# Mutating a minibinder against the AP complex sigma subunit

A phenylalanine projects from a short helix of the AP complex sigma subunit, the target of this design run. Beside it lie a leucine and an isoleucine, bordered by charged and polar residues. All structures and binding effects described here were computed, and none has been tested by experiment.

Target sequence: MIRCFLVINNFGKPRLIKFYERLSNEERQKAIEDAYRLVSKRLDDLCNFVEDDNLFGGDSQLIYRHFATLYFIVICDKAESELGILDLIQVYVETLDKSFENVCELDIIFNQQKAGLILDQMITGGLVLETNSQEIVTKYKELERSMKQQEKESSNKNAGGTTGSYNKSPRAF

Starting binder, a 65-residue minibinder: PSKDDLFKMLSKQADGIDDMGDPSLDLIIRVFRKNGYDGLSREDFERAYARAKEEKRLRDKGLIN

Predicted structure:
């Protein structure tokens, strides 16, 4: 089970935060601070894998990638494969790069909701649903289209009056 | 969007941009143009960014609201 997915910059400022379990504000802040502390002091040539008995109250592992100015961090239980989680992070970064056309930190800042919705196509409730970058883009684009269609249909209902009980309102105008 | 809309958006994002360290103006222009600000000149960006940075600097020092 994935417990959280964090995107944190080189200065420890969070850019995207997803928790897949219920935590207090204090517990969320502690997890963010601990994750940054664990990744920020490591040299680039070190293993991208950290076990820490105090992380999420214990029995957790932290897997991460450093990509330009951002740390992409997963905290999960020990049932998750380190290599599987590294691949998941790689797929997310590739999907962001496809979606934003040469993604950078500022793209995430400007479009935090889009970055979060893309991640939601991959992970739901701490479970990995999709790892194919093109399928993730396709699912996101269909979600985006569906949200626009709902907005359009809601507008039409307000304008058109859908109450069939009054068949007196001709729409032909 | 207008030059004033550009300034307003740069001001809204000022803390996030500042927290990146010191991003280049070229990077800011590229990202903003992807987000609907493609009809504005480089000079428009230079003026708006300089103004937004100065206003943030003054707010951080408590000299304006």

That phenylalanine, the target's Phe110, met the binder's Met9, Phe32 and Asn35, while the target's Leu106 met Ile17, Met20, Ile28 and Val31. At the edges, the binder's Gly16 and Asp19 lay by the target's Asn9, Lys13 and Arg15, and the binder's Lys34 paired with the target's Asp107. Each variant was made from the running best and compared with it.

## D19G and I28L

The binder was altered by D19G and I28L, and its predicted grip loosened. In the first helix, Asp19 had hydrogen-bonded through its backbone to the target's Asn9 and rested against the target's Lys13. In the second, Ile28 had contacted the target's Leu106. The variant could not be placed reliably. Losing an acid beside a lysine could have hurt, as could moving the branch of a hydrophobic side chain.

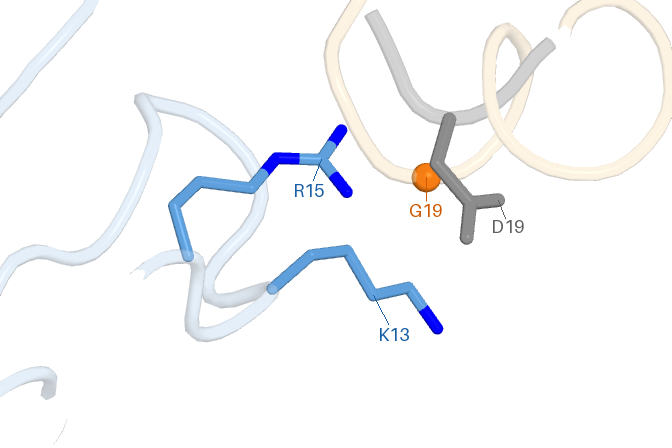
D19G near the target's Lys13 and Arg15, laid onto the earlier pose, with the old side chain gray, the new orange and target residues blue. Dashes in these pictures mark polar contacts in a single prediction; the description keeps to bonds found in a majority of the models.

## G16K and R47E

Where G16K and R47E were made, predicted affinity climbed. The binder's Lys16 kept glycine's backbone hydrogen bond to the target's Arg15, laid its long stem against Ile109 and hydrogen-bonded to Gln112. Nearby, the binder's Ile17 moved from the target's Leu106 to Phe110, and Met20 lost Ile109. Position 47, in the third helix, had no lasting contact before or after, so lysine seems the likelier contributor, although it was not isolated. Both mutations were carried forward.

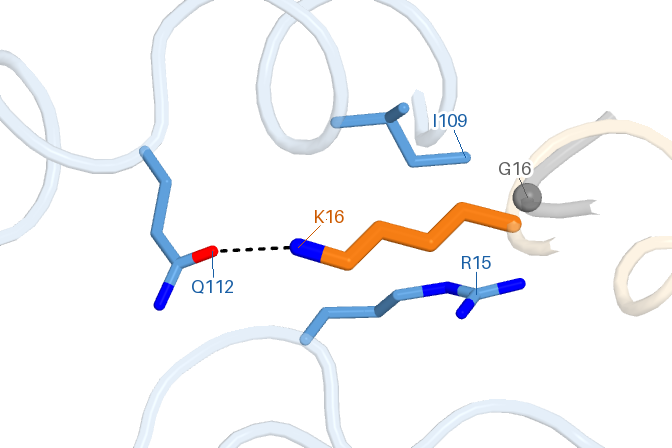
G16K with the target's Arg15, Ile109 and Gln112.

## V31I

Computationally, the binder carrying V31I bound far less favorably than the running best. Val31, in the second helix, had sat against the target's Leu106 and Asp107. Isoleucine adds just one carbon, yet no dependable complex emerged, which suggests a snug fit with little spare room.

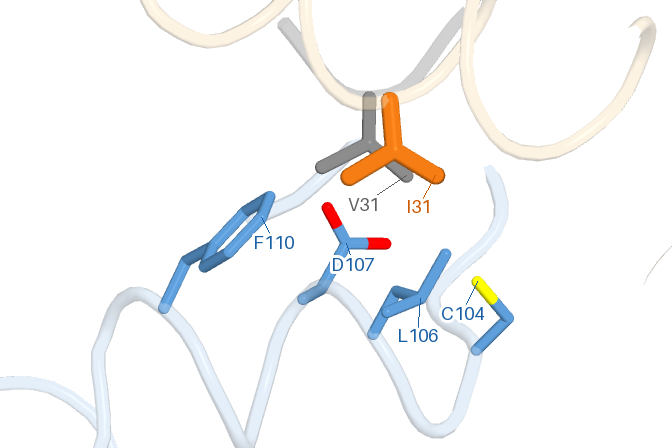
V31I among the target's Cys104, Leu106, Asp107 and Phe110.

## N35K

With N35K, predicted binding went sharply downward. The binder's Asn35, toward the end of the second helix, had only grazed the target's Asn111, and the lysine variant found no convincing placement. So light a contact does not explain the loss, though a long, charged side chain may fit poorly here.

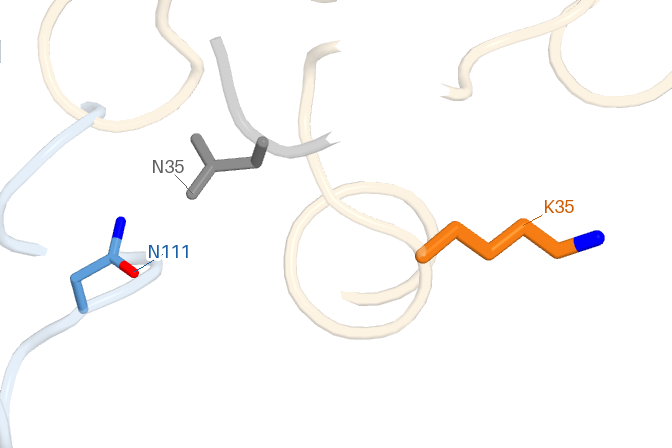
N35K by the target's Asn111, laid onto the earlier pose.

## L10R and D19R

The binder carrying L10R and D19R greatly underperformed the running best in modelled binding, and its position on the target became uncertain. Leu10 had brushed the target's Phe110, while Asp19 had contacted Asn9 and Lys13. Arginine at 19 would bring positive charge toward the target's Lys13 and Arg15, a plausible repulsion, but L10R may share the blame.

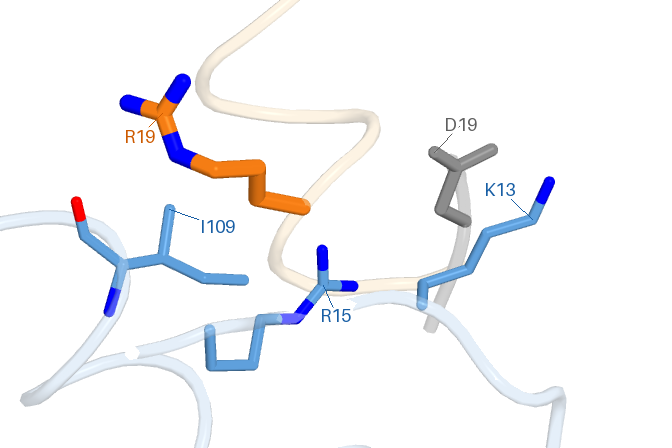
D19R near the target's Lys13, Arg15 and Ile109, laid onto the earlier pose.

## D19V and K34H

Once D19V and K34H were made, the binder was predicted to grip much more loosely. Lys34 had formed a salt bridge with the target's Asp107 and hydrogen bonds to the backbone of Phe100 and Glu101. Histidine is shorter and mostly uncharged, and valine removed the acid by the target's Lys13. Either could explain why no trustworthy complex appeared.

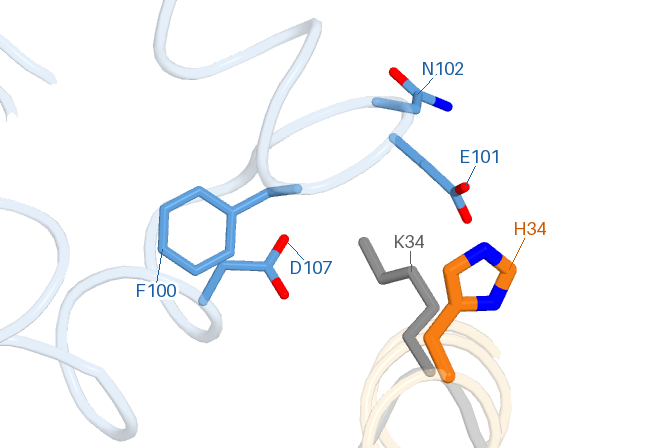
K34H near the target's Phe100, Glu101, Asn102 and Asp107, laid onto the earlier pose.

## D19M and L27I

Altering the binder by D19M and L27I greatly weakened its predicted hold and left the docking unresolved. Methionine offered no charge to complement the target's Lys13. The binder's Leu27 had leaned on the target's Leu106, and isoleucine, which branches nearer the backbone, may have fitted less well. Their effects could not be separated.

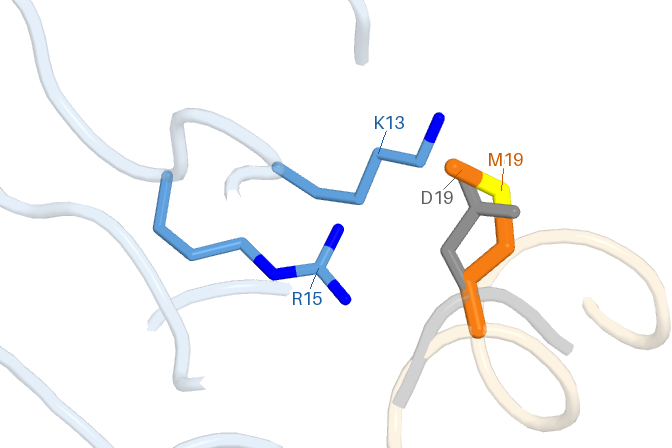
D19M beside the target's Lys13 and Arg15.

## M20N and V31M

With M20N and V31M, computed affinity fell steeply and no reliable arrangement was found. The binder's Met20 had lain across the target's Glu105 and Leu106, a surface that short, polar asparagine would probably cover poorly. Methionine at 31 again lengthened the side chain facing the target's Leu106 and Asp107, consistent with the crowding inferred for isoleucine.

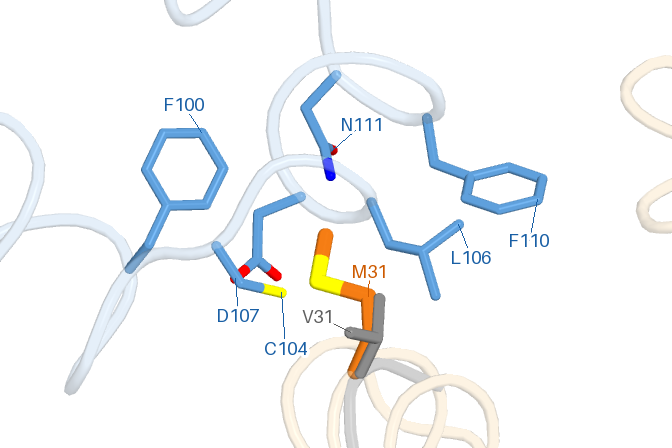
V31M near the target's Cys104, Leu106, Asp107 and Phe110, laid onto the earlier pose.

## K34E and N35Q

In the calculations, the binder with K34E and N35Q compared very unfavorably with the running best and had no well-defined pose. Glutamate at 34 would face the target's Asp107 with a like charge and could not donate lysine's hydrogen bonds to the target backbone. That seems the likelier cause, although glutamine also lengthened the side chain beside the target's Asn111.

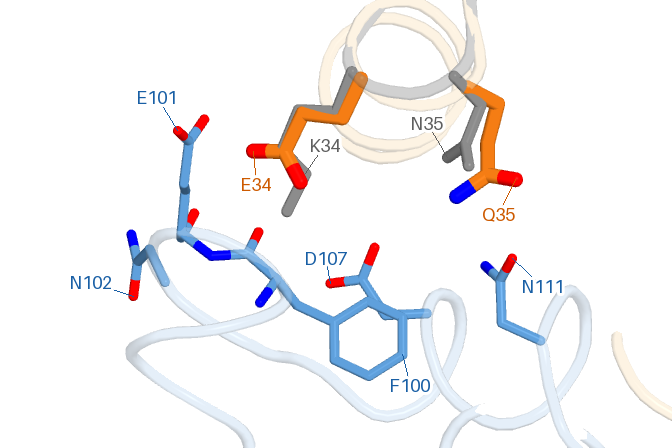
K34E and N35Q near the target's Phe100, Glu101, Asp107 and Asn111, laid onto the earlier pose.

## R30Y

For R30Y, the direction of predicted binding was steeply down. The binder's Arg30 had only skimmed the target's Asn102 and Cys104, yet the tyrosine variant could not be docked with confidence. These contacts explain little, but a rigid, neutral ring may suit this acid-flanked loop less than a flexible, positive side chain.

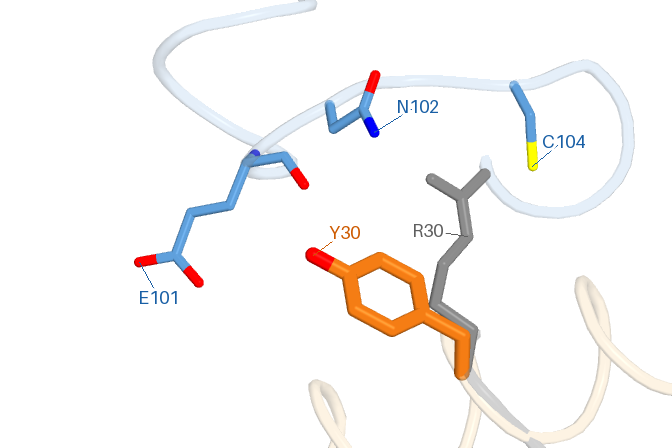
R30Y by the target's Glu101, Asn102 and Cys104, laid onto the earlier pose.

## M9Q and D18S

Carrying M9Q and D18S, the binder outperformed the running best in predicted binding. Gln9 touched the target's Phe110 as lightly as Met9 had, and neither residue at 18 made a persistent contact. Elsewhere, the binder's Met20 regained the target's Ile109, while Leu27 eased away from Leu106. The contacts do not clearly explain the gain or assign it to either mutation. Both were kept.

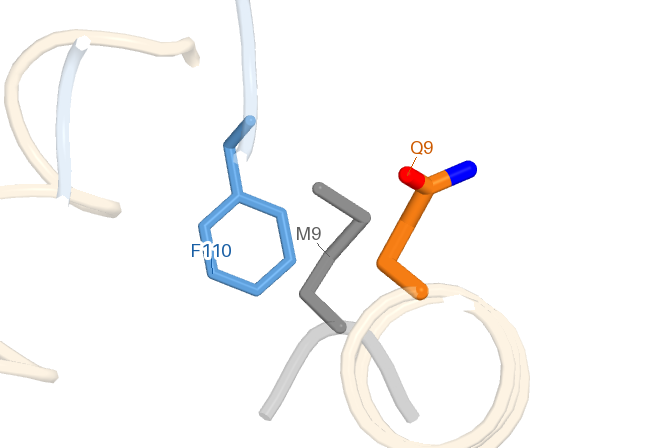
M9Q beside the target's Phe110.

## K16Y and I17W

After K16Y and I17W, the modelled grip was far looser than that of the running best, with no credible pose. Lys16 had contacted the target's Arg15, Ile109 and Gln112, and Ile17 had rested on Phe110. Adjacent aromatic rings may have been too bulky for this stretch of the first helix, though either alone might be responsible.

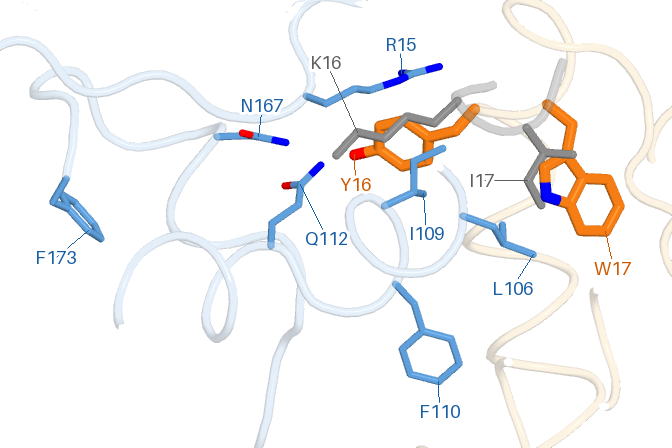
K16Y and I17W with the target's Arg15, Leu106, Ile109, Phe110 and Gln112.

## Q13K and M20L

The binder was next altered by Q13K and M20L, which greatly loosened its predicted grip and left its placement in doubt. Gln13 had covered the target's Ile109 and Phe110, where lysine would put a charge against nonpolar surface. Met20 had spanned the target's Glu105, Leu106 and Ile109, and shorter, branched leucine may not have matched that reach.

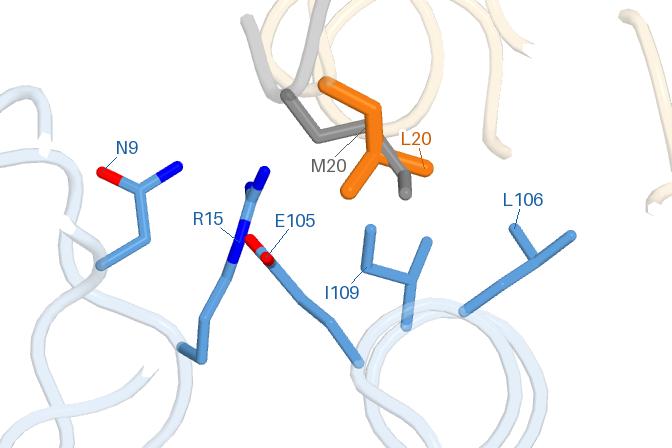
M20L among the target's Asn9, Arg15, Glu105, Leu106 and Ile109.

## Q9E and L10F

Where Q9E and L10F were made, predicted affinity dropped heavily, although a complex could still be modelled. The binder's Glu9 pressed more closely on the target's Phe110, while Phe10 lost the faint contact leucine had made there. The binder's Gln13 came away from the target's Ile109 and Phe110, Ile17 switched from Phe110 to Leu106, and Asn35 gained Phe110. Exchanging Gln13's coverage for an acid against the ring may have been costly.

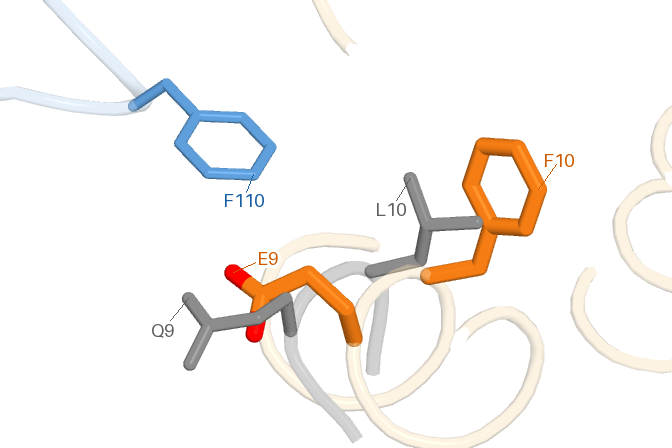
Q9E and L10F with the target's Phe110.

## K16P and D19E

Computationally, the binder carrying K16P and D19E bound comparably to the running best. Pro16 retained the backbone hydrogen bond to the target's Arg15 and the contact with Ile109, but not the bond to Gln112. Glu19 preserved aspartate's contacts and added a salt bridge to the target's Arg15. Gains and losses may have cancelled, and neither mutation was adopted. This was the only replacement at 19 to keep the negative charge, and the only one that came without a predicted loss.

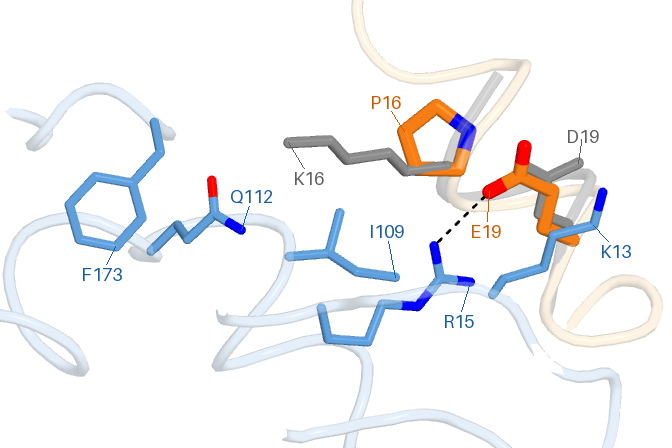
K16P and D19E with the target's Lys13, Arg15, Ile109 and Gln112.

## M20W and L27S

M20W and L27S sent computed binding far downward, and the binder found no reliable seat. Tryptophan may have been too broad and rigid to follow methionine across the target's Glu105, Leu106 and Ile109. Serine also removed most of a side chain that had lightly met the target's Cys104 and Leu106.

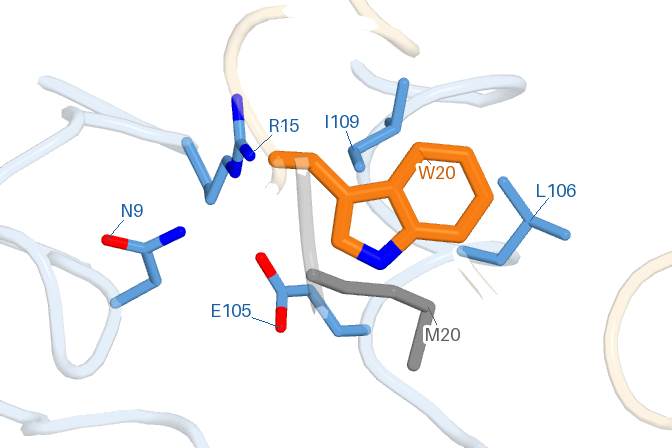
M20W among the target's Asn9, Arg15, Glu105, Leu106 and Ile109.

## N35K in the newer background

The binder carrying N35K, now alongside M9Q and D18S, again fell far short of the running best in predicted binding. Asn35 had made glancing contact with the target's Asp107 and Asn111. Despite that nearby acid, the lysine variant gave no dependable pose, suggesting that fit mattered more than charge here.

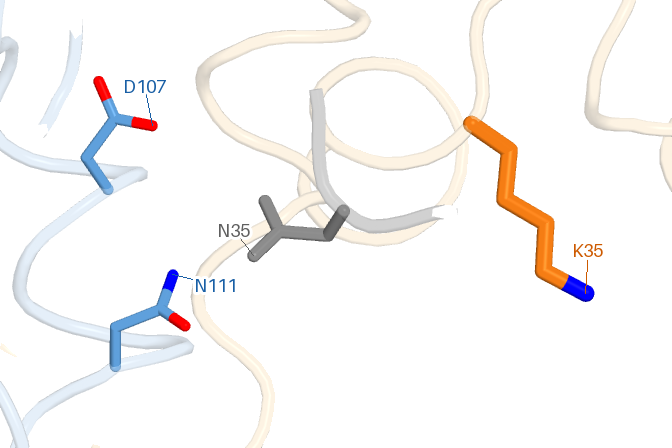
N35K by the target's Asp107 and Asn111, laid onto the earlier pose.

## Q13L

Once Q13L was made, the binder was predicted to grip more tightly than the running best. Leu13 contacted the target's Ile109 and Phe110 as glutamine had, but with a wholly nonpolar side chain, probably a better match for both. The binder's Gln9 and Val31 also closed on the target's Phe110, while Ile17 moved from Phe110 to Leu106 and Pro23 left Leu106. The mutation was kept.

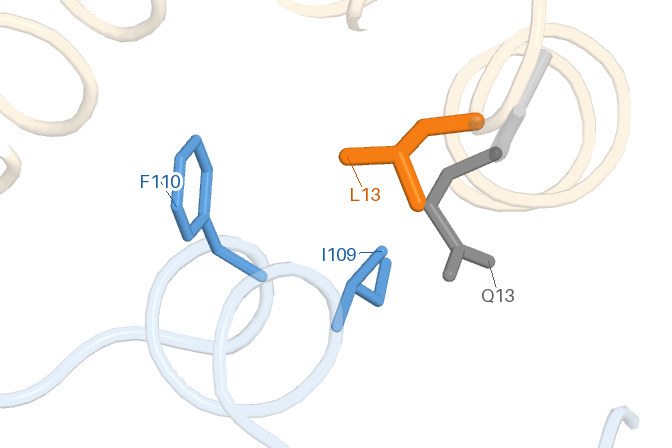
Q13L against the target's Ile109 and Phe110.

## The best design

The best design carried M9Q, Q13L, G16K, D18S and R47E. It had a confidently modelled interface and was predicted to bind far better than the start.

Final sequence: PSKDDLFKQLSKLADKISDMGDPSLDLIIRVFRKNGYDGLSREDFEEAYARAKEEKRLRDKGLIN

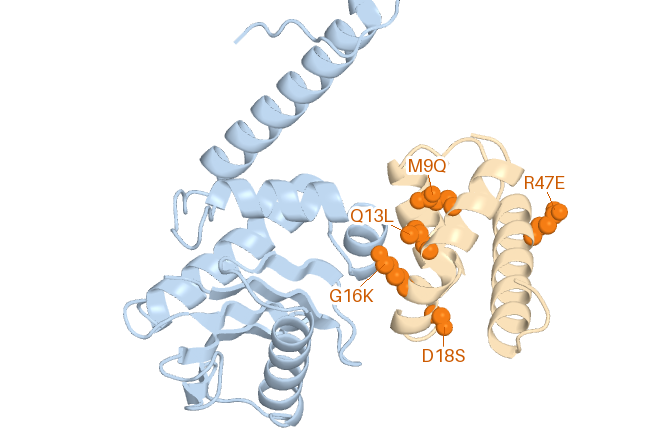
The final complex, with the target pale blue, the binder pale orange and side chains that differ from the start as orange spheres.

## What this target wants from a binder

The predictions favor close-fitting coverage of the target's Leu106, Ile109 and Phe110. In the best design, the binder's Ile17, Met20, Ile28 and Val31 covered Leu106, while Gln9, Leu13, Val31, Phe32, Asn35 and Tyr37 surrounded Phe110. The clearest preferences were leucine over glutamine at 13 and valine over isoleucine at 31, each tested alone. Flexible methionine also appeared to suit position 20, although its replacements all came with other mutations.

At the edges, the predictions favor an acid at binder position 19, near the target's Lys13 and Arg15, and lysine at 34, by the target's Asp107 and the neighboring loop backbone. Position 16 seemed to benefit from a side chain that reached the target's Ile109 while leaving the backbone bond to Arg15 intact. These preferences too were inferred from paired mutations.

The predictions argue against extra bulk at 31, tyrosine at 30 and lysine at 35, and less directly against large aromatics at 16, 17 and 20, a charge at 13, or like charges facing across the interface. Even lightly contacting positions deserve caution, since single mutations at 30 and 35 brought large predicted losses.